# Binding a bacterial PTS sugar transporter subunit IIA with a minibinder

The site on this bacterial PTS sugar transporter subunit IIA posed a problem of mixed chemistry. One helix set nonpolar side chains among arginines and a lysine, while nearby loops combined isoleucines with acidic residues. A partner had to cover hydrocarbon while accommodating charges of both signs.

Target sequence: MKIMEILVRDAVILDVEAGTKSGVLEEMAGALAGAVASIDAERLLEVLVEREALQSTGIGEGVAIPHGKLPGLDGLVAGFARSRKGVDFDSIDGQPTELFFLLVVPEHAGGRQHLKALARISRFCRNADFRKKLSEAVGLDEVMAVIEVEDGKF

Starting sequence of the 93-residue binder: GKSLVEALDELVSAIEEFKGDDSPEKSEERLIEIQKEIFYALAELAAALFGDDDDEELSEEDKKLADVLAEAFDNPEDLKDLVEEIKKIKKEQ

In silico complex, binder last:
């Protein structure tokens, strides 16, 4: 599957206001709940916090991929957020996180779609040029275009 | 992209380096690098397993491997057991 197929344009956050890990998760959960009627913000935040407590999804190089399973969701949903300031997300390299890809997985779905999406996003984020283009993107249309171009490489 | 065998070998090697007897003696910077390598090796292994064909049906063994990998992303605590489970599935193929 393509990330553009599951990414919720109306939930993209170009510059998060939050300066804390829990604040970013809350801000992103709120944005997705506002754009996707089947998503409850408080429940999504709870599952994201529970997953982060096992091990931070801050994978280094300024990137995090927070994710969790949510009941009542029809299909896999993705969000994107950018922090201009950087957020201490307890990343494995201790660096602030600037780019966030959120994945919300239907609770009844098998792990294969979840794994495909995680693997695809991870491969995008390994590319330093992709991370730089996202950081430098001006406005929603350019953010979406950068992701779409990368999505077309795989 | 990497073959499934190449991706599997990279993941196993990275995990074994992280969990080896000399892990407490490694520098903090090297341990961080190994953890990043493990994460990306998991991602490459998943990518190799599925390829680019969304419609391709997985073999029973590949379905087991996919389930093990999905669980590793959701519950990363026990990397040694992950390696043993992957080797067991690979041997059965």
């Amino acid at each position: 599957m393509k990330i553009m197929e599951i990414l919720v344009r109306d939930a993209v956050i170009l510059d998060v206001e939050a300066g804390t890990k829990s604040g970013v998760l809350e801000e992103m959960a709120g944005a997705l709940a506002g754009a996707v009627a089947s998503i409850d913000a408080e429940r999504l935040l709870e599952v994201l916090v529970e997953r982060e407590a096992l091990q931070s999804t801050g994978i280094g190089e300024g990137v995090a991929i927070p994710h969790g399973k949510l009941p009542g969701l029809d299909g896999l949903v993705a969000g994107f957020a950018r922090s201009r300031k950087g957020v201490d997300f307890d990343s494995i390299d201790g660096q602030p996180t600037e780019l966030f890809f959120l994945l919300v997985v239907p609770e009844h779905a098998g792990g294969r779609q979840h794994l495909k999406a995680l693997a695809r996003i991870s491969r995008f984020c390994r590319n330093a040029d992709f991370r730089k283009k996202l950081s430098e993107a001006v406005g929603l249309d350019e953010v979406m275009a950068v992701i779409e171009v990368e999505d077309g490489k795989f | 992209g990497k073959s499934l065998v190449e991706a599997l070998d990279e993941l196993v090697s990275a995990i074994e380096e992280f969990k080896g007897d000399d892990s407490p003696e490694k520098s903090e910077e090297r341990l961080i690098e190994i953890q990043k390598e493990i994460f990306y090796a998991l991602a490459e292994l998943a990518a190799a397993l599925f390829g680019d064909d969304d419609d391709e049906e997985l073999s029973e063994e590949d379905k087991k491997l996919a389930d093990v990998l999905a669980e590793a992303f959701d519950n990363p605590e026990d990397l040694k057991d992950l390696v043993e489970e992957i080797k067991k599935i690979k041997k059965e193929q």

The binder approached mainly through its second and third helices. All structures and binding outcomes were computed, and none was measured in a laboratory. Substitutions were always made in the binder, and each candidate was built from and compared with the current lead, the best design up to that point.

## 1. Positions 46 and 47

Changing alanine 46 to valine and alanine 47 to leucine produced tighter predicted binding than the starting design. On the second helix, the alanines had touched target Leu115 and Arg123, respectively. Val46 added target Ala119, while Leu47 added both Ala119 and Phe154. The larger side chains probably covered more nonpolar surface, although their separate contributions were unresolved. Both were carried forward.

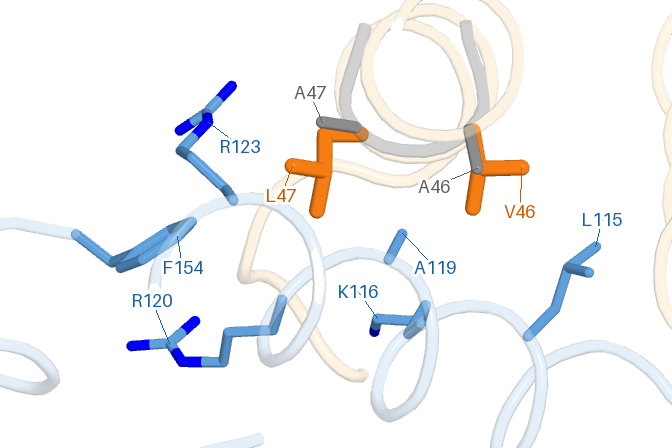
Alanine 46 to valine and alanine 47 to leucine near target Leu115, Ala119, Arg123 and Phe154, with old side chains gray, new ones orange and target residues blue. The close-ups each come from a single predicted structure, whose polar contacts are dashed; the discussion ignores those that don't recur across predictions.

## 2. Positions 40, 44 and 70

The candidate with tyrosine 40 to valine, glutamate 44 to asparagine and alanine 70 to arginine was predicted to bind far more loosely than the current lead. No reliable complex emerged. Tyr40 had covered target Ile59, Ser122 and Arg126, Glu44 had paired with target Arg123, and Ala70 had touched target Leu115. Lost bulk, a lost salt bridge or added positive charge could each have contributed. None was kept.

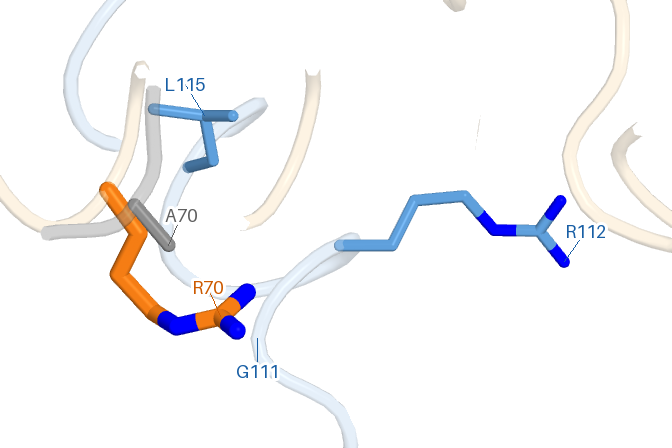
Alanine 70 to arginine, with target Gly111, Arg112 and Leu115.

## 3. Positions 39 and 70

After phenylalanine 39 to isoleucine and alanine 70 to aspartate, the modelled interface was about as stable as before. Ile39 kept target Ile59 but no longer reached Ser122, and the binder's Tyr40 lost both contacts. On the third helix, Asp70 still touched target Leu115 and gained a hydrogen bond to His114. That bond may have offset the reduced packing. The lead was unchanged.

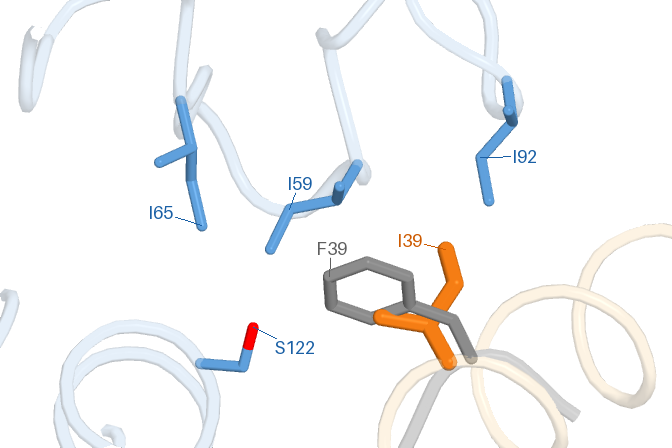
Phenylalanine 39 to isoleucine, with target Ile59, Ile65, Ile92 and Ser122.

## 4. Positions 32 and 39

When isoleucine 32 to lysine and phenylalanine 39 to glycine were set against the current lead, predicted binding strongly favored the lead. The candidate could not be placed with confidence. Ile32 had rested against target Asp93, and Phe39 against Ile59 and Ser122. Lysine might have complemented the aspartate, but glycine removed a whole ring and tends to destabilize helices, making it the likelier liability. Both were discarded.

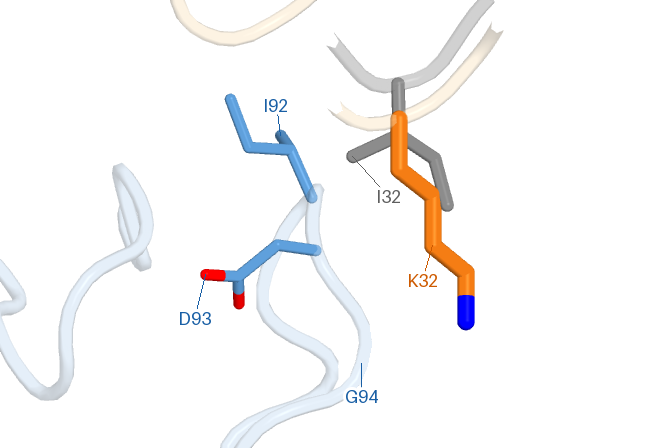
Isoleucine 32 to lysine, with target Ile92, Asp93 and Gly94.

## 5. Positions 47 and 56

With leucine 47 to glutamate and glutamate 56 to tyrosine, predicted binding worsened, and the lead stood. Glu47 formed a salt bridge with target Arg123 and touched Ala119 and Arg120, but lost the leucine's contact with Phe154. The binder's Tyr40 also left target Ile59. Loop position 56 had no persistent contact in either form, suggesting that position 47 was better served by hydrocarbon than by an ion pair.

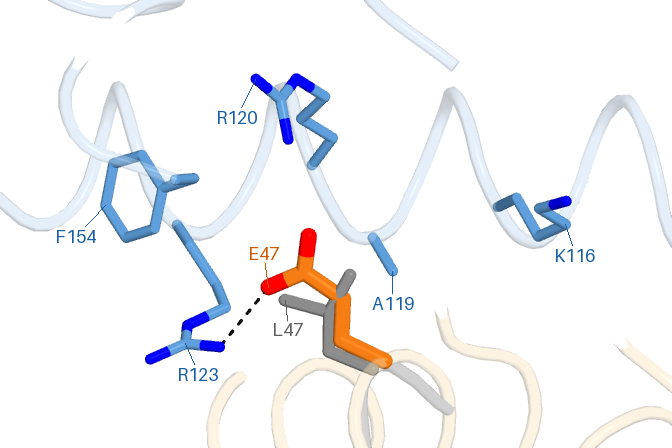
Leucine 47 to glutamate, with target Ala119, Arg120, Arg123 and Phe154.

## 6. Positions 40, 46, 47 and 74

Under tyrosine 40 to isoleucine, valine 46 to isoleucine, leucine 47 to lysine and aspartate 74 to glutamate, predicted affinity fell sharply. With no dependable binding geometry, the cause remained uncertain. Lysine put positive charge where Leu47 had met target Arg123, while position 40 lost its ring and position 46 grew beside target Leu115 and Ala119. Asp74 had only grazed target Arg51, Leu54 and His67. All four were dropped.

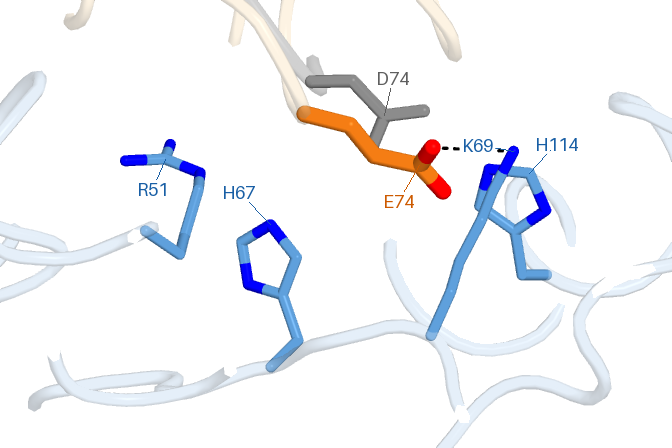
Aspartate 74 to glutamate, with target Arg51, His67, Lys69 and His114.

## 7. Positions 44, 47, 53 and 63

Combining glutamate 44 to methionine, leucine 47 to arginine, aspartate 53 to tyrosine and lysine 63 to methionine produced far looser predicted binding than the current lead. No convincing complex formed. The first two substitutions removed the acidic partner of target Arg123 and introduced a like charge nearby, plausibly causing repulsion. Asp53 had bonded to target Lys116 through its backbone, and Lys63 had only brushed target Arg112. The lead was retained.

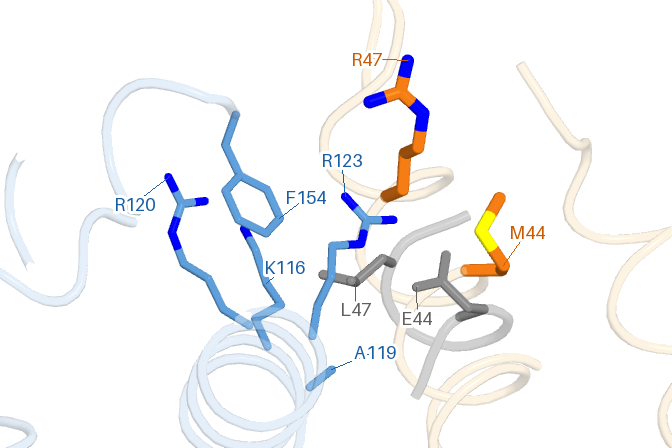
Leucine 47 to arginine and glutamate 44 to methionine, laid onto the earlier design's pose near target Lys116, Arg120, Arg123 and Phe154.

## 8. Positions 19, 50, 70 and 74

The candidate with lysine 19 to phenylalanine, phenylalanine 50 to methionine, alanine 70 to aspartate and aspartate 74 to glutamine was a tighter predicted binder than the current lead, and replaced it. Asp70 hydrogen-bonded to target His114. Gln74 touched target Lys69 and bonded through its backbone to Arg51, while the binder's Asp67 gained a salt bridge with target Arg112. Met50 kept target Arg112 but lost Lys116, and position 19 stayed outside the interface. The third helix's new polar contacts probably helped, though none was tested alone.

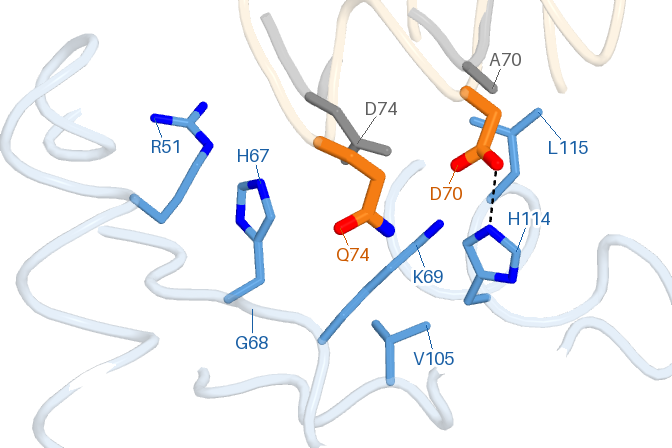
Aspartate 74 to glutamine and alanine 70 to aspartate, with target Arg51, His67, Lys69, His114 and Leu115.

## 9. Positions 4, 40 and 53

After leucine 4 to proline, tyrosine 40 to phenylalanine and aspartate 53 to lysine, the modelled interface was more stable, and all three were adopted. The contacts explained little. Position 4 had no lasting partner, Phe40 met the same target residues as tyrosine, and Lys53 preserved the backbone bond to target Lys116. The binder's Asp55 gained a salt bridge with target Arg112, but its Ala66 lost packing there and its Glu33 approached the like charge of target Glu61.

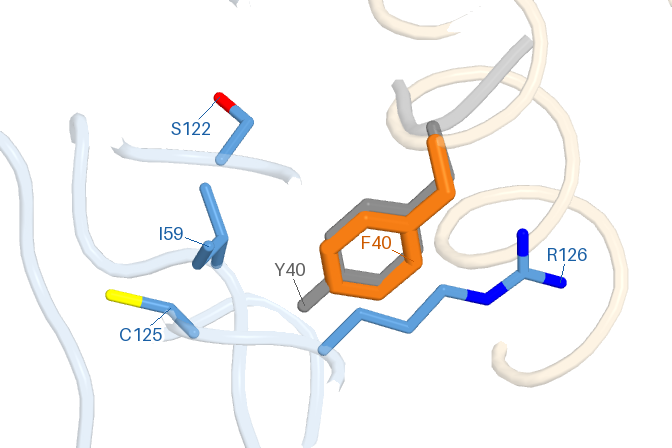
Tyrosine 40 to phenylalanine, with target Ile59, Ser122, Cys125 and Arg126.

## 10. Positions 39, 40, 63 and 69

Comparing phenylalanine 39 to leucine, phenylalanine 40 to tyrosine, lysine 63 to glutamine and leucine 69 to glutamate with the current lead gave the lead a large predicted advantage. The candidate's placement was unreliable. Both phenylalanines had covered target Ile59 and Ser122, and Lys63 had lain against target Arg112. Earlier leads had tolerated Tyr40, so a stronger suspect was the charge at position 69, where leucine had lightly touched target Leu115. Nothing was carried forward.

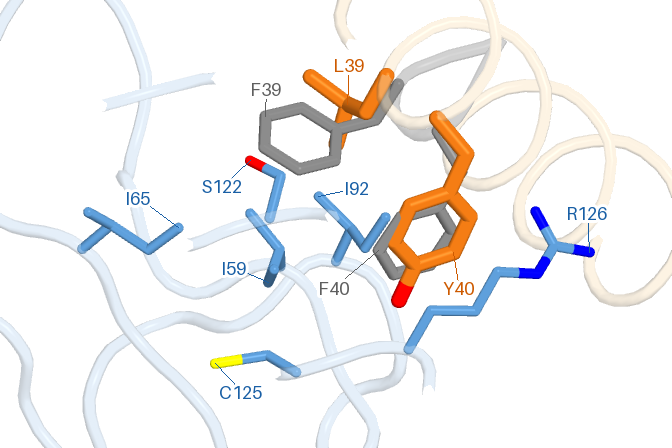
Phenylalanine 40 to tyrosine and phenylalanine 39 to leucine, with target Ile59, Ile92, Ser122 and Arg126.

## 11. Positions 39 and 75

With phenylalanine 39 to tyrosine and asparagine 75 to alanine, predicted binding stayed about level, as did the choice of lead. Tyr39 preserved the ring's contacts and added a hydrogen bond to target Ser122. Loop residue Ala75 settled against target Leu54, which asparagine had only skimmed. The new bond may simply have replaced bonds to water, yielding little net gain.

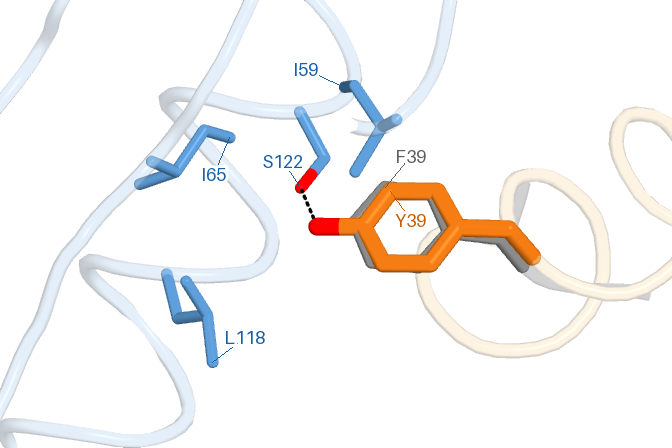
Phenylalanine 39 to tyrosine, with target Ile59, Ile65, Leu118 and Ser122.

## 12. Positions 36, 69 and 73

Under lysine 36 to alanine, leucine 69 to isoleucine and phenylalanine 73 to histidine, predicted affinity dropped steeply. Ala36 forfeited salt bridges with target Glu61 and Asp93 and scarcely reached Ile92. The smaller, more polar His73 kept the backbone bond to target Arg51 but lost packing on Leu115 and Leu118. Position 69 remained marginal to the interface, so the other two substitutions probably caused the decline. All were rejected.

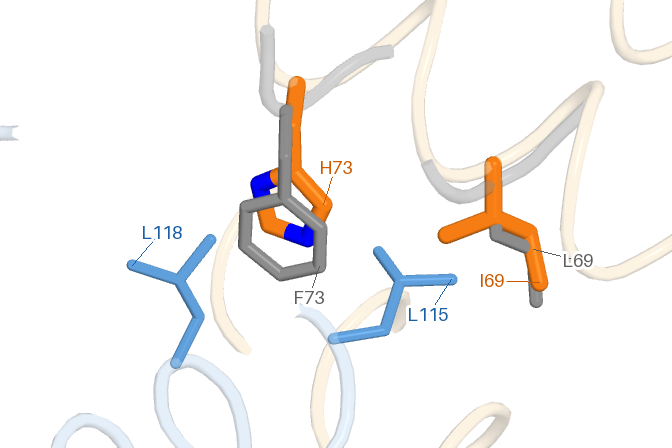
Phenylalanine 73 to histidine and leucine 69 to isoleucine, with target Leu115 and Leu118.

## 13. Positions 73 and 76

Changing phenylalanine 73 to tryptophan and proline 76 to tyrosine produced looser predicted binding than the current lead. Trp73 kept both target leucines and reached Ala119, but lost the backbone bond to Arg51. Loop residue Tyr76 exchanged proline's packing on target Gln55 for a backbone hydrogen bond. The bulky indole may have displaced the end of the third helix. Neither was kept.

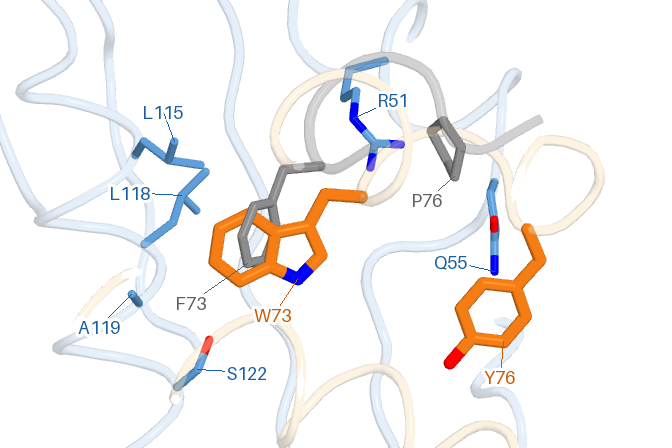
Phenylalanine 73 to tryptophan and proline 76 to tyrosine, with target Arg51, Gln55, Leu115, Leu118 and Ala119.

## 14. Positions 35 and 66

The candidate with glutamine 35 to lysine and alanine 66 to leucine was predicted to bind more tightly, and became the current lead. Leu66 rested against target Arg112 and Leu115, which alanine had hardly reached, whereas position 35 still only grazed target Ile92. Filling that gap probably supplied the gain. Elsewhere, the backbone bond to target Lys116 shifted from the binder's Lys53 to its Gly51, and its Met50 lost contact with target Leu115.

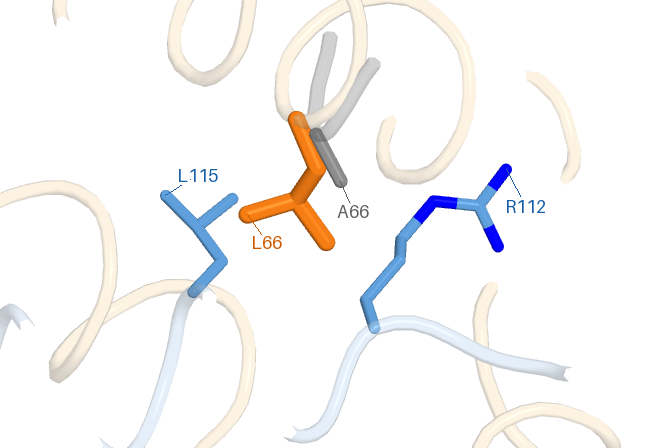
Alanine 66 to leucine, with target Arg112 and Leu115.

## 15. Positions 43 and 66

After alanine 43 to asparagine and leucine 66 to lysine, the modelled interface was much less stable, and the lead stood. Lys66 lost target Leu115 and brought positive charge close to Arg112. Asn43 kept target Ala119 and added Ser122, but placed an amide against the alanine's methyl group. Repulsion and the cost of burying a polar group may have outweighed the contacts gained elsewhere.

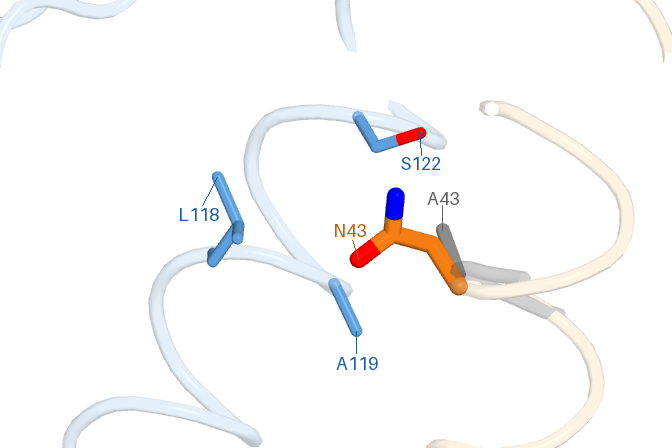
Alanine 43 to asparagine, with target Leu118, Ala119 and Ser122.

## 16. Positions 40, 43 and 66

When phenylalanine 40 to threonine, alanine 43 to valine and leucine 66 to glutamate were set against the current lead, the lead kept a wide predicted advantage and remained in place. Thr40 hydrogen-bonded to target Arg126 but surrendered the ring's packing. Glu66 formed a salt bridge and a hydrogen bond with target Arg112 but lost Leu115. Val43 extended from target Ala119 to Ser122 and Arg123, possibly crowding them. The polar gains apparently could not replace the lost nonpolar fit.

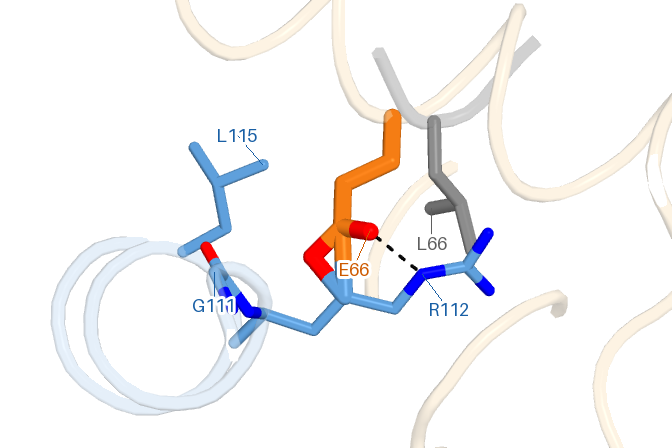
Leucine 66 to glutamate, with target Gly111, Arg112 and Leu115.

## 17. Positions 39 and 76

With phenylalanine 39 to isoleucine and proline 76 to methionine, predicted binding improved, and both were adopted. Ile39 kept target Ile59 and lost Ser122. Met76 replaced packing on target Gln55 with a backbone hydrogen bond. Meanwhile, the binder's Phe40 and Leu47 lost target Ile59 and Phe154, respectively. The contacts did not clearly explain the gain, since Ile39 had appeared in a neutral candidate and the Gln55 bond in a weaker one.

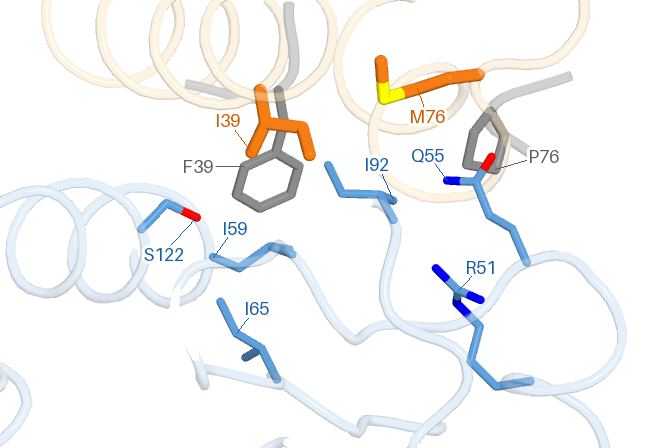
Phenylalanine 39 to isoleucine and proline 76 to methionine, with target Arg51, Gln55, Ile59 and Ser122.

## What the predictions favored

Candidate 17 was the best design overall, with a confidently modelled interface and far stronger predicted binding than the start.

Final sequence: GKSPVEALDELVSAIEEFFGDDSPEKSEERLIEIKKEIIFALAELVLALMGDKDDEELSEEDKKLLDVLDEAFQNMEDLKDLVEEIKKIKKEQ

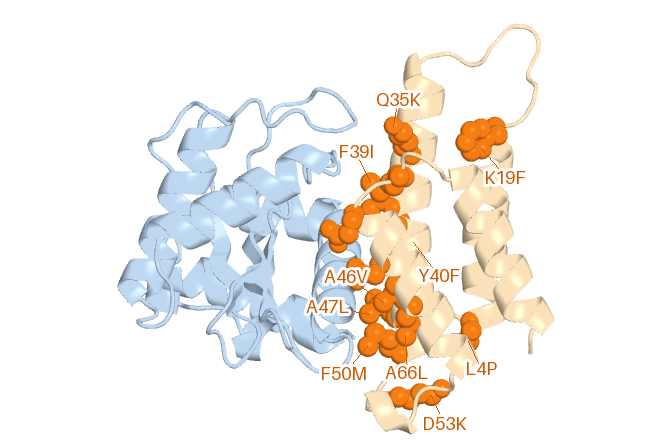
The final complex, with the target pale blue, the binder pale orange and side chains that differ from the start shown as orange spheres.

Because substitutions came in groups, preferences at individual positions remained inferences. The predictions favored a nonpolar center, with binder Ala43, Val46, Leu47, Leu66 and Phe73 covering target Leu115, Ala119 and the neighboring arginine stems. Beside it, they favored an aromatic ring at binder position 40 against target Arg126, and accepted isoleucine, phenylalanine or tyrosine at position 39 against target Ile59.

Around that center, the favored design supplied complementary polar groups. Binder Lys36 paired with target Glu61 and Asp93, Glu37 with Arg126, Glu44 with Arg123, and Asp55 and Asp67 with Arg112. Binder Asp70 hydrogen-bonded to target His114, and Gln74 to Arg51 and His67.

The predictions disfavored candidates that enlarged position 43, removed the ring at 40, exchanged Phe73 for histidine or tryptophan, or stripped the charge from 36 or 44. They also disfavored those with a charge of either sign at 47 or 66, even when it formed a salt bridge.